# Designing a Binder for the Ribonuclease P Protein Component, Edit by Edit

The target is the ribonuclease P protein component from an Acidobacteriaceae bacterium.

Target sequence: MVPLPPPHAKSRRVLRPPEFRQIYQTGIRMTSRYFTAFCLRESGSDPSRFGYTVPKAVGKAVERNRIRRRMKEAVRSRASSIPNDWAVVFNPRRSALDAPFEELCREVGRIFARCNAS

Starting binder sequence: DEIEEIKEMIEELEAMFKQYLQIMEEAGDELDEEEEDILEAFHSIILDLLAELDLELEELEEQ

Structure prediction before any mutation:
Amino acid sequence: MVPLPPPHAKSRRVLRPPEFRQIYQTGIRMTSRYFTAFCLRESGSDPSRFGYTVPKAVGKAVERNRIRRRMKEAVRSRASSIPNDWAVVFNPRRSALDAPFEELCREVGRIFARCNAS
Amino acid sequence: DEIEEIKEMIEELEAMFKQYLQIMEEAGDELDEEEEDILEAFHSIILDLLAELDLELEELEEQ
């Protein structure tokens, strides 16, 4: 089954692995106790784009998939608070597995607010 | 002082991370699975250490 993108997210594009490297190299590193985010301002990225890296060292496949899903949901809940033209790669740590969901959302919001202030 | 020592350690780890990224770029698709796993673990270790130092620094600077 091939999932269709949501209609209201029609401009959203998925970050690809070669793009991750540029973001890691030139982006601003911002740290939460649940994840690290690398944020790069890209003119013409409307809306902002997001990527997620959960290495094997973080946990078992089931745990990594759960972390990835939780991060995507937290980002989705706060996506309206980041300005356009950003590319953000999230690197969650194992602590994101059992973090209260509200705290994950709050930390994502803090990162997005820092993007807004820059 | 302690804050400056932490900042110096952060700078060293950032340099290591940039070097890792350069190695990955130069290798392209030529890494086998074992090499990729090792480099992925290195990536994870560096970012974990940076996060610990970042959070420690924030706490000290809030005093």

Every structure here is a computed model, and each binding outcome is judged from the interface in that model, not measured in a laboratory.

## 1. L to F at position 47

The first design changed L47, in the binder's second helix. In the baseline, this leucine packed against the target's F38 and N91, both on strands.

If this edit went ahead, the baseline was predicted to remain the better binder, so the leucine stayed. The modelled F47 kept both contacts and added the target's Y24. Extra contact did not help here; the larger aromatic ring may simply have fitted less well than leucine.

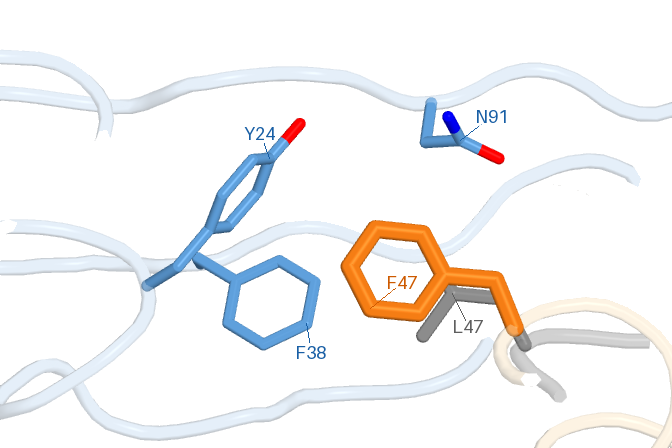
L to F at position 47, with the old side chain in gray, the new one in orange and target residues Y24, F38 and N91 in blue. Throughout, dashed lines are the polar contacts of just the one model drawn; the description keeps to bonds found in a majority of the models.

## 2. F to I at position 17

F17 sits in the binder's first helix. Its aromatic ring packed on two aromatic residues of the target, Y24 and F38.

The isoleucine variant was predicted to show weaker binding than the baseline, which was kept. I17 made no steady contact with the target, although the binder's L21 now reached the target's R21. The likely reason is the loss of the aromatic ring, since isoleucine is smaller and cannot stack.

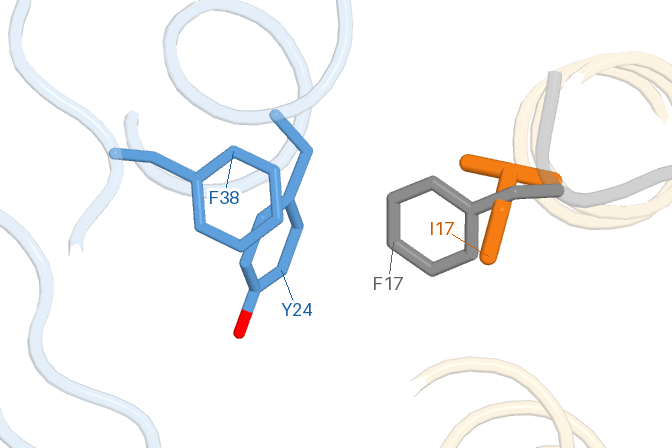
F to I at position 17, shown with target residues Y24 and F38.

## 3. D to E at position 54

D54, in the second helix, formed a salt bridge with the target's R29. It also hydrogen-bonded to T31 and packed against it.

This edit, within the binding region of the binder, was predicted to have a roughly neutral influence on binding, and the baseline stayed as it was. E54 kept the salt bridge and the hydrogen bond but lost the packing on T31, while the binder's D37 gained packing on K56. Both side chains carry a negative charge, which probably explains why the exchange cost so little.

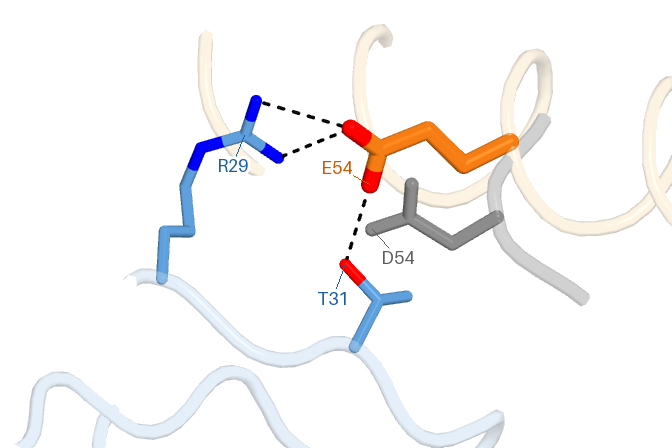
D to E at position 54, shown with target residues R29 and T31.

## 4. I to M at position 10

I10 lies in the first helix, at the margin of the interface, where it only grazed the target's R29.

The predicted consequence for complex formation was a large loss, and I10 was retained. M10 still grazed R29, but the binder's E14 no longer packed on that same arginine. This seems a small change for so large a drop, and the contacts do not fully explain it.

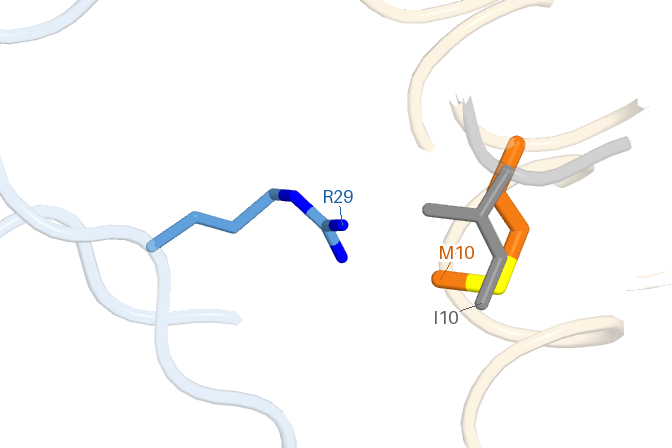
I to M at position 10, shown with target residue R29.

## 5. L to W at position 55

L55 is near the end of the second helix. It packed on the target's T31 and on R33, which lies in a loop.

Looking at this edit, the predicted binding verdict was unfavorable, and the baseline went forward unchanged. W55 held on to both T31 and R33, but E14 again lost its packing on R29. Tryptophan is much bulkier than leucine, so it may have disturbed the surrounding fit.

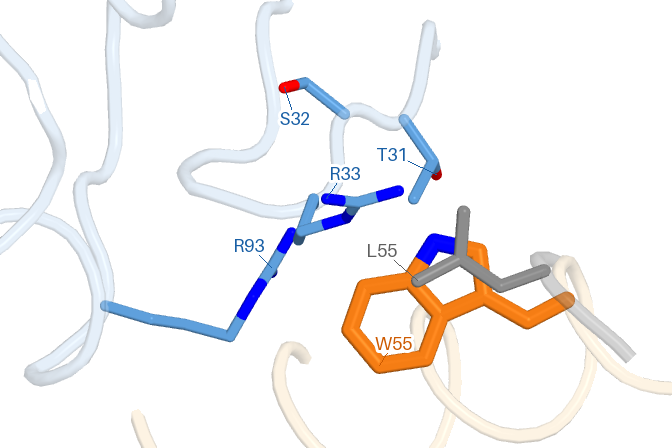
L to W at position 55, shown with target residues T31, S32, R33 and R93.

## 6. L to M at position 21

L21, in the first helix, packed on the target's Y24 and Q25, which are neighbors on a target helix.

Scoring of this edit against the target placed it below the baseline in predicted binding, so L21 remained. M21 kept both partners and added R21 of the target. The contacts do not explain the decline; by count alone, the methionine looked at least as well placed.

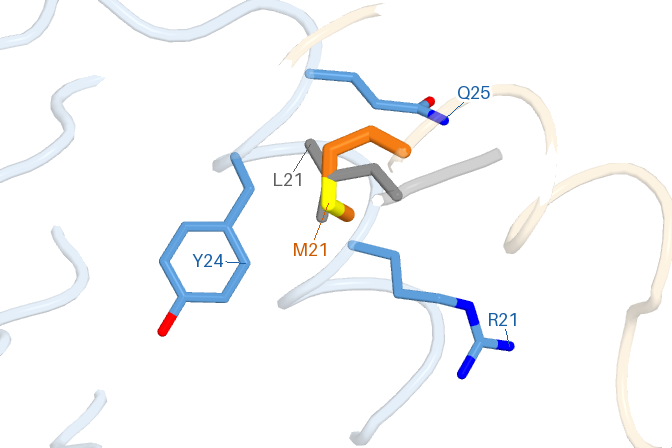
L to M at position 21, shown with target residues R21, Y24 and Q25.

## 7. A to T at position 51

A51 is a small residue in the second helix, and it packed against the target's R93.

If this edit went ahead, the baseline was predicted to be the better binder, and it was kept. Yet T51 appeared busier: it packed on T31 and R93 and hydrogen-bonded to T36, while the binder's D48 formed a salt bridge with R93. Against those gains, E14 lost its packing on R29. The contacts do not settle why the balance was negative.

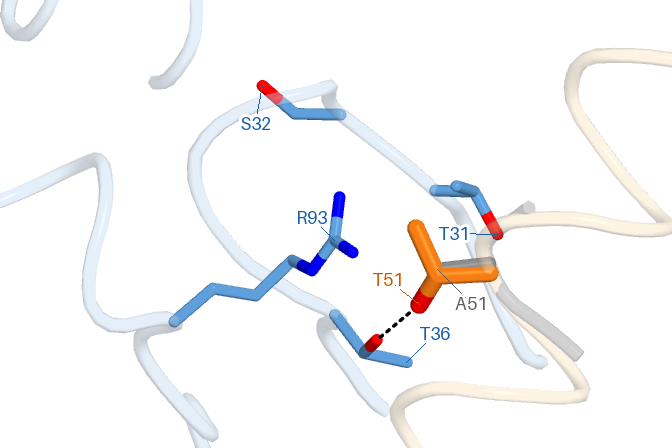
A to T at position 51, shown with target residues T31, S32, T36 and R93.

## 8. E to D at position 58

E58 lies near the end of the second helix, where it made only slight contact with the target's T31.

The aspartate variant was predicted to show binding about on par with the baseline, which was not replaced. D58, one carbon shorter, had no steady contact with the target. Since the glutamate had contributed so little, there was probably little to lose.

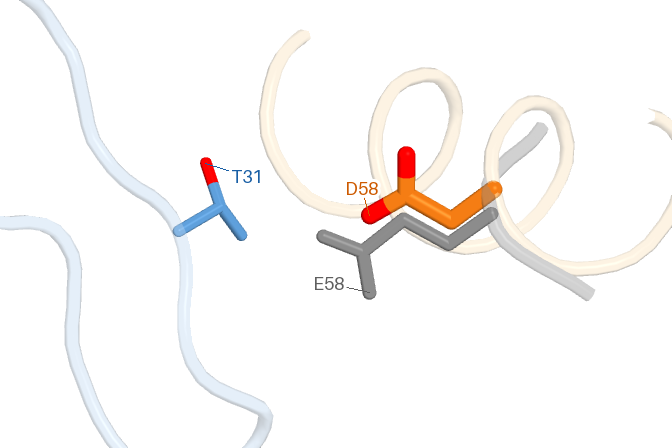
E to D at position 58, shown with target residue T31.

## 9. D to S at position 37

D37, early in the second helix, formed a salt bridge with K56 on a helix of the target.

This edit was predicted to disfavor binding to the target, so the aspartate stayed. S37 made no steady contact with the target. Serine is polar but uncharged, so it could not replace the ionic partner that K56 had lost, and that is the likely cause.

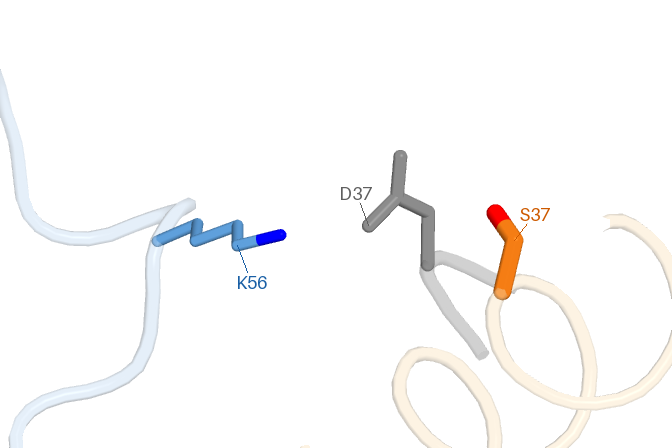
D to S at position 37, shown with target residue K56.

## 10. D to Y at position 54

This design returned to D54, with its salt bridge to the target's R29 and its hydrogen bond and packing on T31. This time the replacement was large, aromatic and uncharged.

The predicted consequence for complex formation was a large loss, and the baseline kept D54. The model gave no reliable placement of the variant on the target, so its contacts cannot be read. Loss of the negative charge facing R29 is a plausible cause, given that glutamate, which keeps the charge, had held level here.

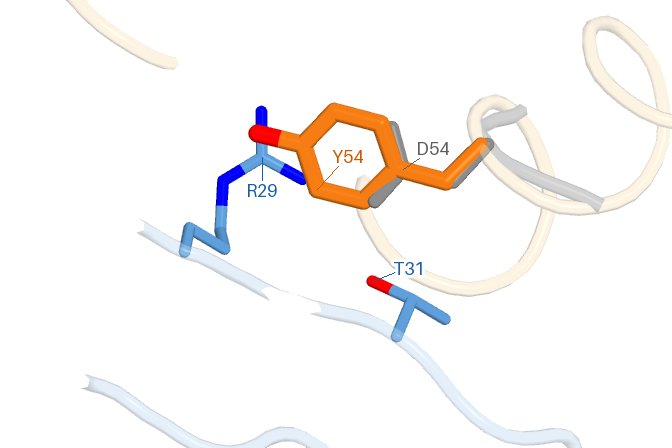
D to Y at position 54, with the variant laid onto the earlier design's pose beside target residues R29 and T31.

## 11. E to K at position 25

E25, toward the end of the first helix, lightly touched the target's R21 and Q25. The edit reversed its charge.

Looking at this edit, the predicted binding verdict was close to neutral, and E25 was retained. K25 packed on R21. Two positive charges side by side would normally repel each other, but no clear penalty was predicted, so the charge at this position seems to matter little.

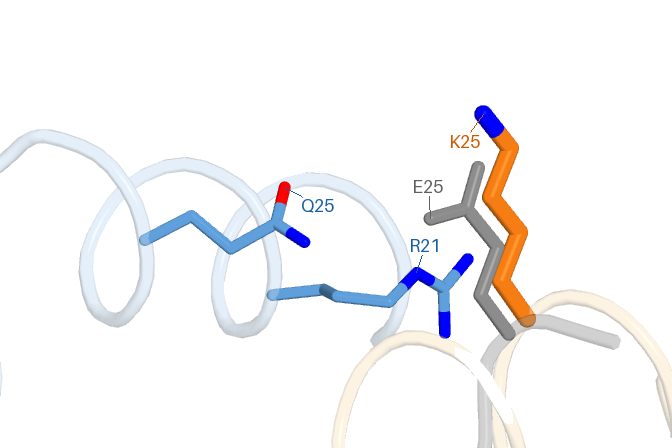
E to K at position 25, shown with target residues R21 and Q25.

## 12. S to Q at position 44

S44, in the second helix, packed on P55 in a loop of the target. The edit offered a longer side chain that was still polar and uncharged.

Scoring of this edit placed it above the baseline in predicted binding, and Q44 was carried forward. It packed on P55 and V58 and hydrogen-bonded to N91. The binder's E33 also gained a salt bridge with K56, while H43 lost its packing on Y24 and L47 its packing on N91. Glutamine's greater reach probably helped, since it could touch nonpolar and polar residues at once.

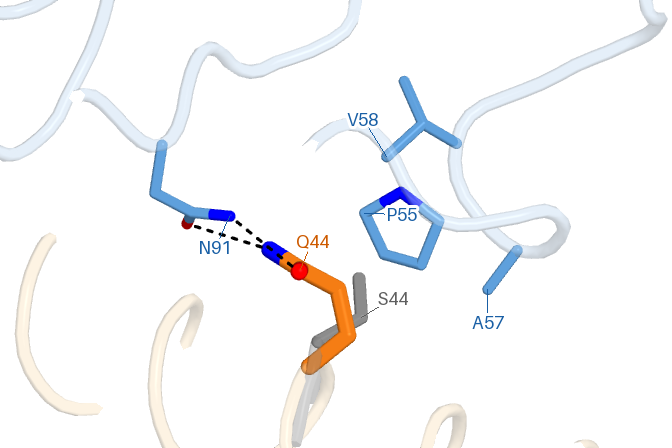
S to Q at position 44, shown with target residues P55, A57, V58 and N91.

## 13. H to Q at position 43

The next edit fell beside the new Q44. In the updated baseline, H43 no longer had any steady contact with the target.

If this edit went ahead, the baseline was predicted to be outperformed as a binder of the target, so Q43 was adopted alongside Q44. Q43 itself only brushed Y24, while the binder's K18 gained packing on the target's Q25. These are modest changes, and they only partly account for the improvement.

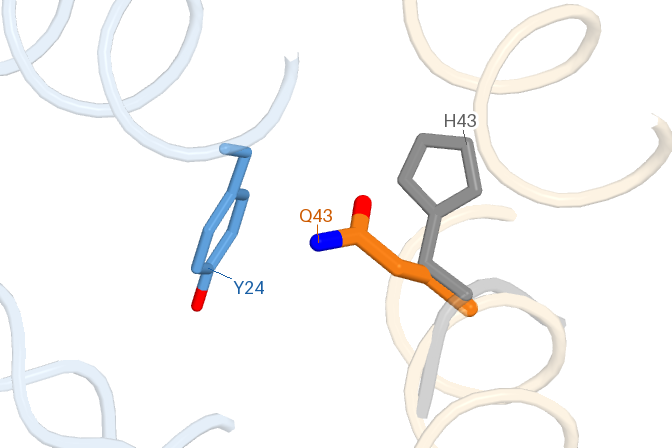
H to Q at position 43, shown with target residue Y24.

## 14. L to M at position 50

L50, in the middle of the second helix, packed on the target's R29.

The methionine variant was predicted to show binding much like the baseline's, and L50 stayed. M50 packed on the same arginine. Both side chains are nonpolar and of similar size, which probably makes them interchangeable here.

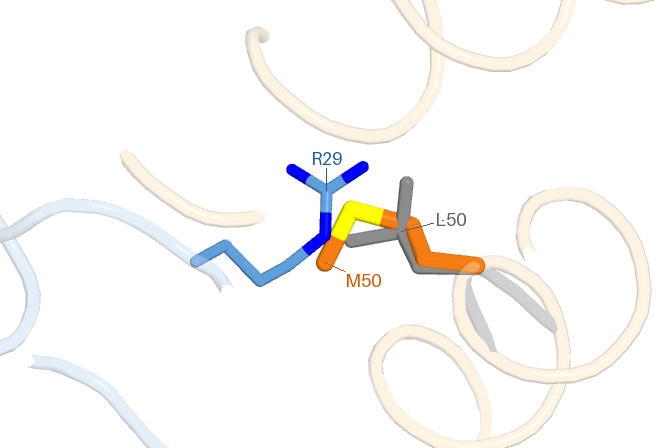
L to M at position 50, shown with target residue R29.

## 15. D to N at position 48

D48, in the second helix, lay close to the target's R93 but barely touched it. The edit removed its negative charge while almost preserving its shape.

This edit was predicted to have little influence on binding, and the baseline was unchanged. N48 touched R93 just as lightly. With no firm salt bridge in the baseline, there was probably little charge pairing to lose.

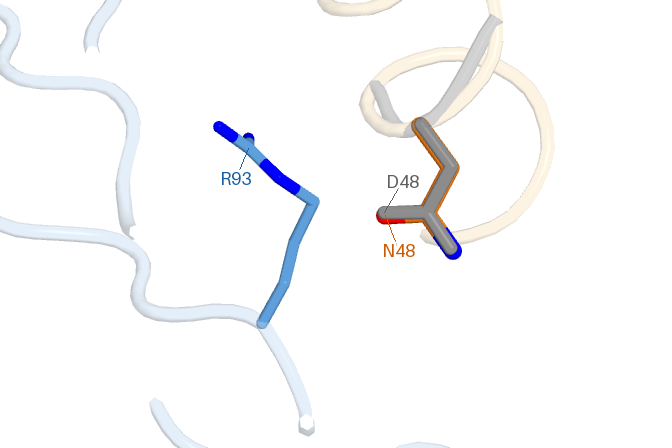
D to N at position 48, shown with target residue R93.

## 16. E to D at position 52

E52, also in the second helix, had no steady contact with the target.

The predicted consequence for complex formation was no clear difference, so E52 remained. This was despite several new contacts: D52 and D48 each formed a salt bridge with R93, and L55 packed on R33. Salt bridges at an exposed surface can add little, because the charges must give up water to pair, and that may apply here.

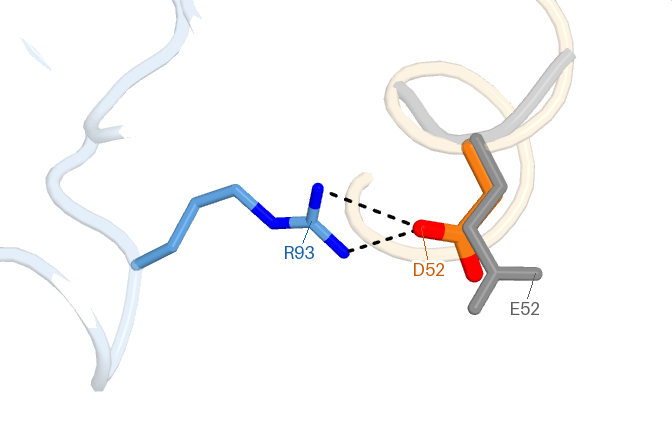
E to D at position 52, shown with target residue R93.

## 17. A to G at position 41

A41, in the second helix, made only slight contact with the target's A57. Glycine removes its methyl group.

Looking at this edit, the predicted binding verdict was roughly neutral, and the baseline kept its alanine. G41 still grazed A57, and Q44 now packed on that residue too. The alanine side chain probably contributed little to the predicted binding.

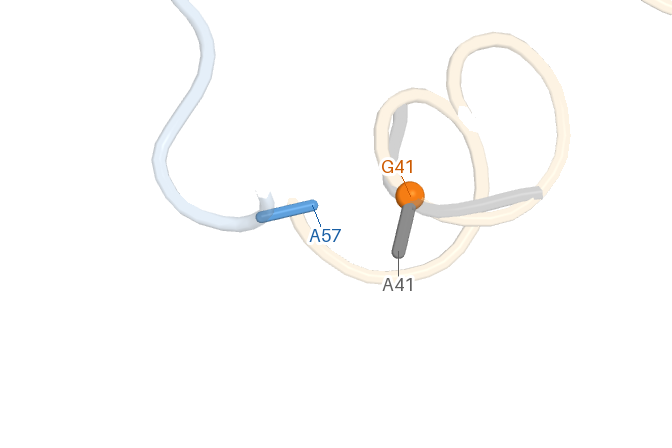
A to G at position 41, shown with target residue A57.

## The final design

The best design carried two edits, S to Q at position 44 and H to Q at position 43. Together they were predicted to bind far better than the starting design.

Final binder sequence: DEIEEIKEMIEELEAMFKQYLQIMEEAGDELDEEEEDILEAFQQIILDLLAELDLELEELEEQ

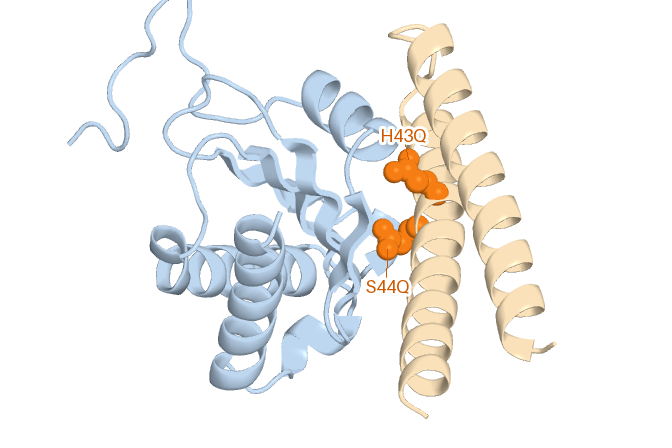
The whole final complex, with the target in pale blue, the binder in pale orange and the side chains that differ from the start as orange spheres.

## What this target wants from a binder

The predictions favor a binder whose two helices combine nonpolar packing with well-placed negative charge. In the first helix, F17 meets Y24 and F38, and isoleucine was a poor substitute. L21 covers Y24 and Q25, and methionine fared worse there. In the second helix, leucine is preferred over phenylalanine at 47 and over tryptophan at 55, while 50 accepts leucine or methionine.

The target presents several positive residues. Position 54 appears to need an acid facing R29, and either aspartate or glutamate serves. Position 37 favors aspartate opposite K56, although only serine was tried instead. E14 also pairs with R29, but it was never edited.

Position 44 favors glutamine, which reaches P55, V58 and N91. Glutamine at 43 helped too, but it was tested only with Q44 already present, and its contacts give a thin explanation.

The predictions advise against losing the acid at 54, adding bulk at 47, 51 or 55, and replacing I10 with methionine, a costly edit that remains unexplained. Positions 25, 41, 48, 52 and 58 tolerated the single edit tried at each. Finally, more contacts did not reliably mean better predicted binding: the edits at 21, 47 and 51 all added some and still fell behind.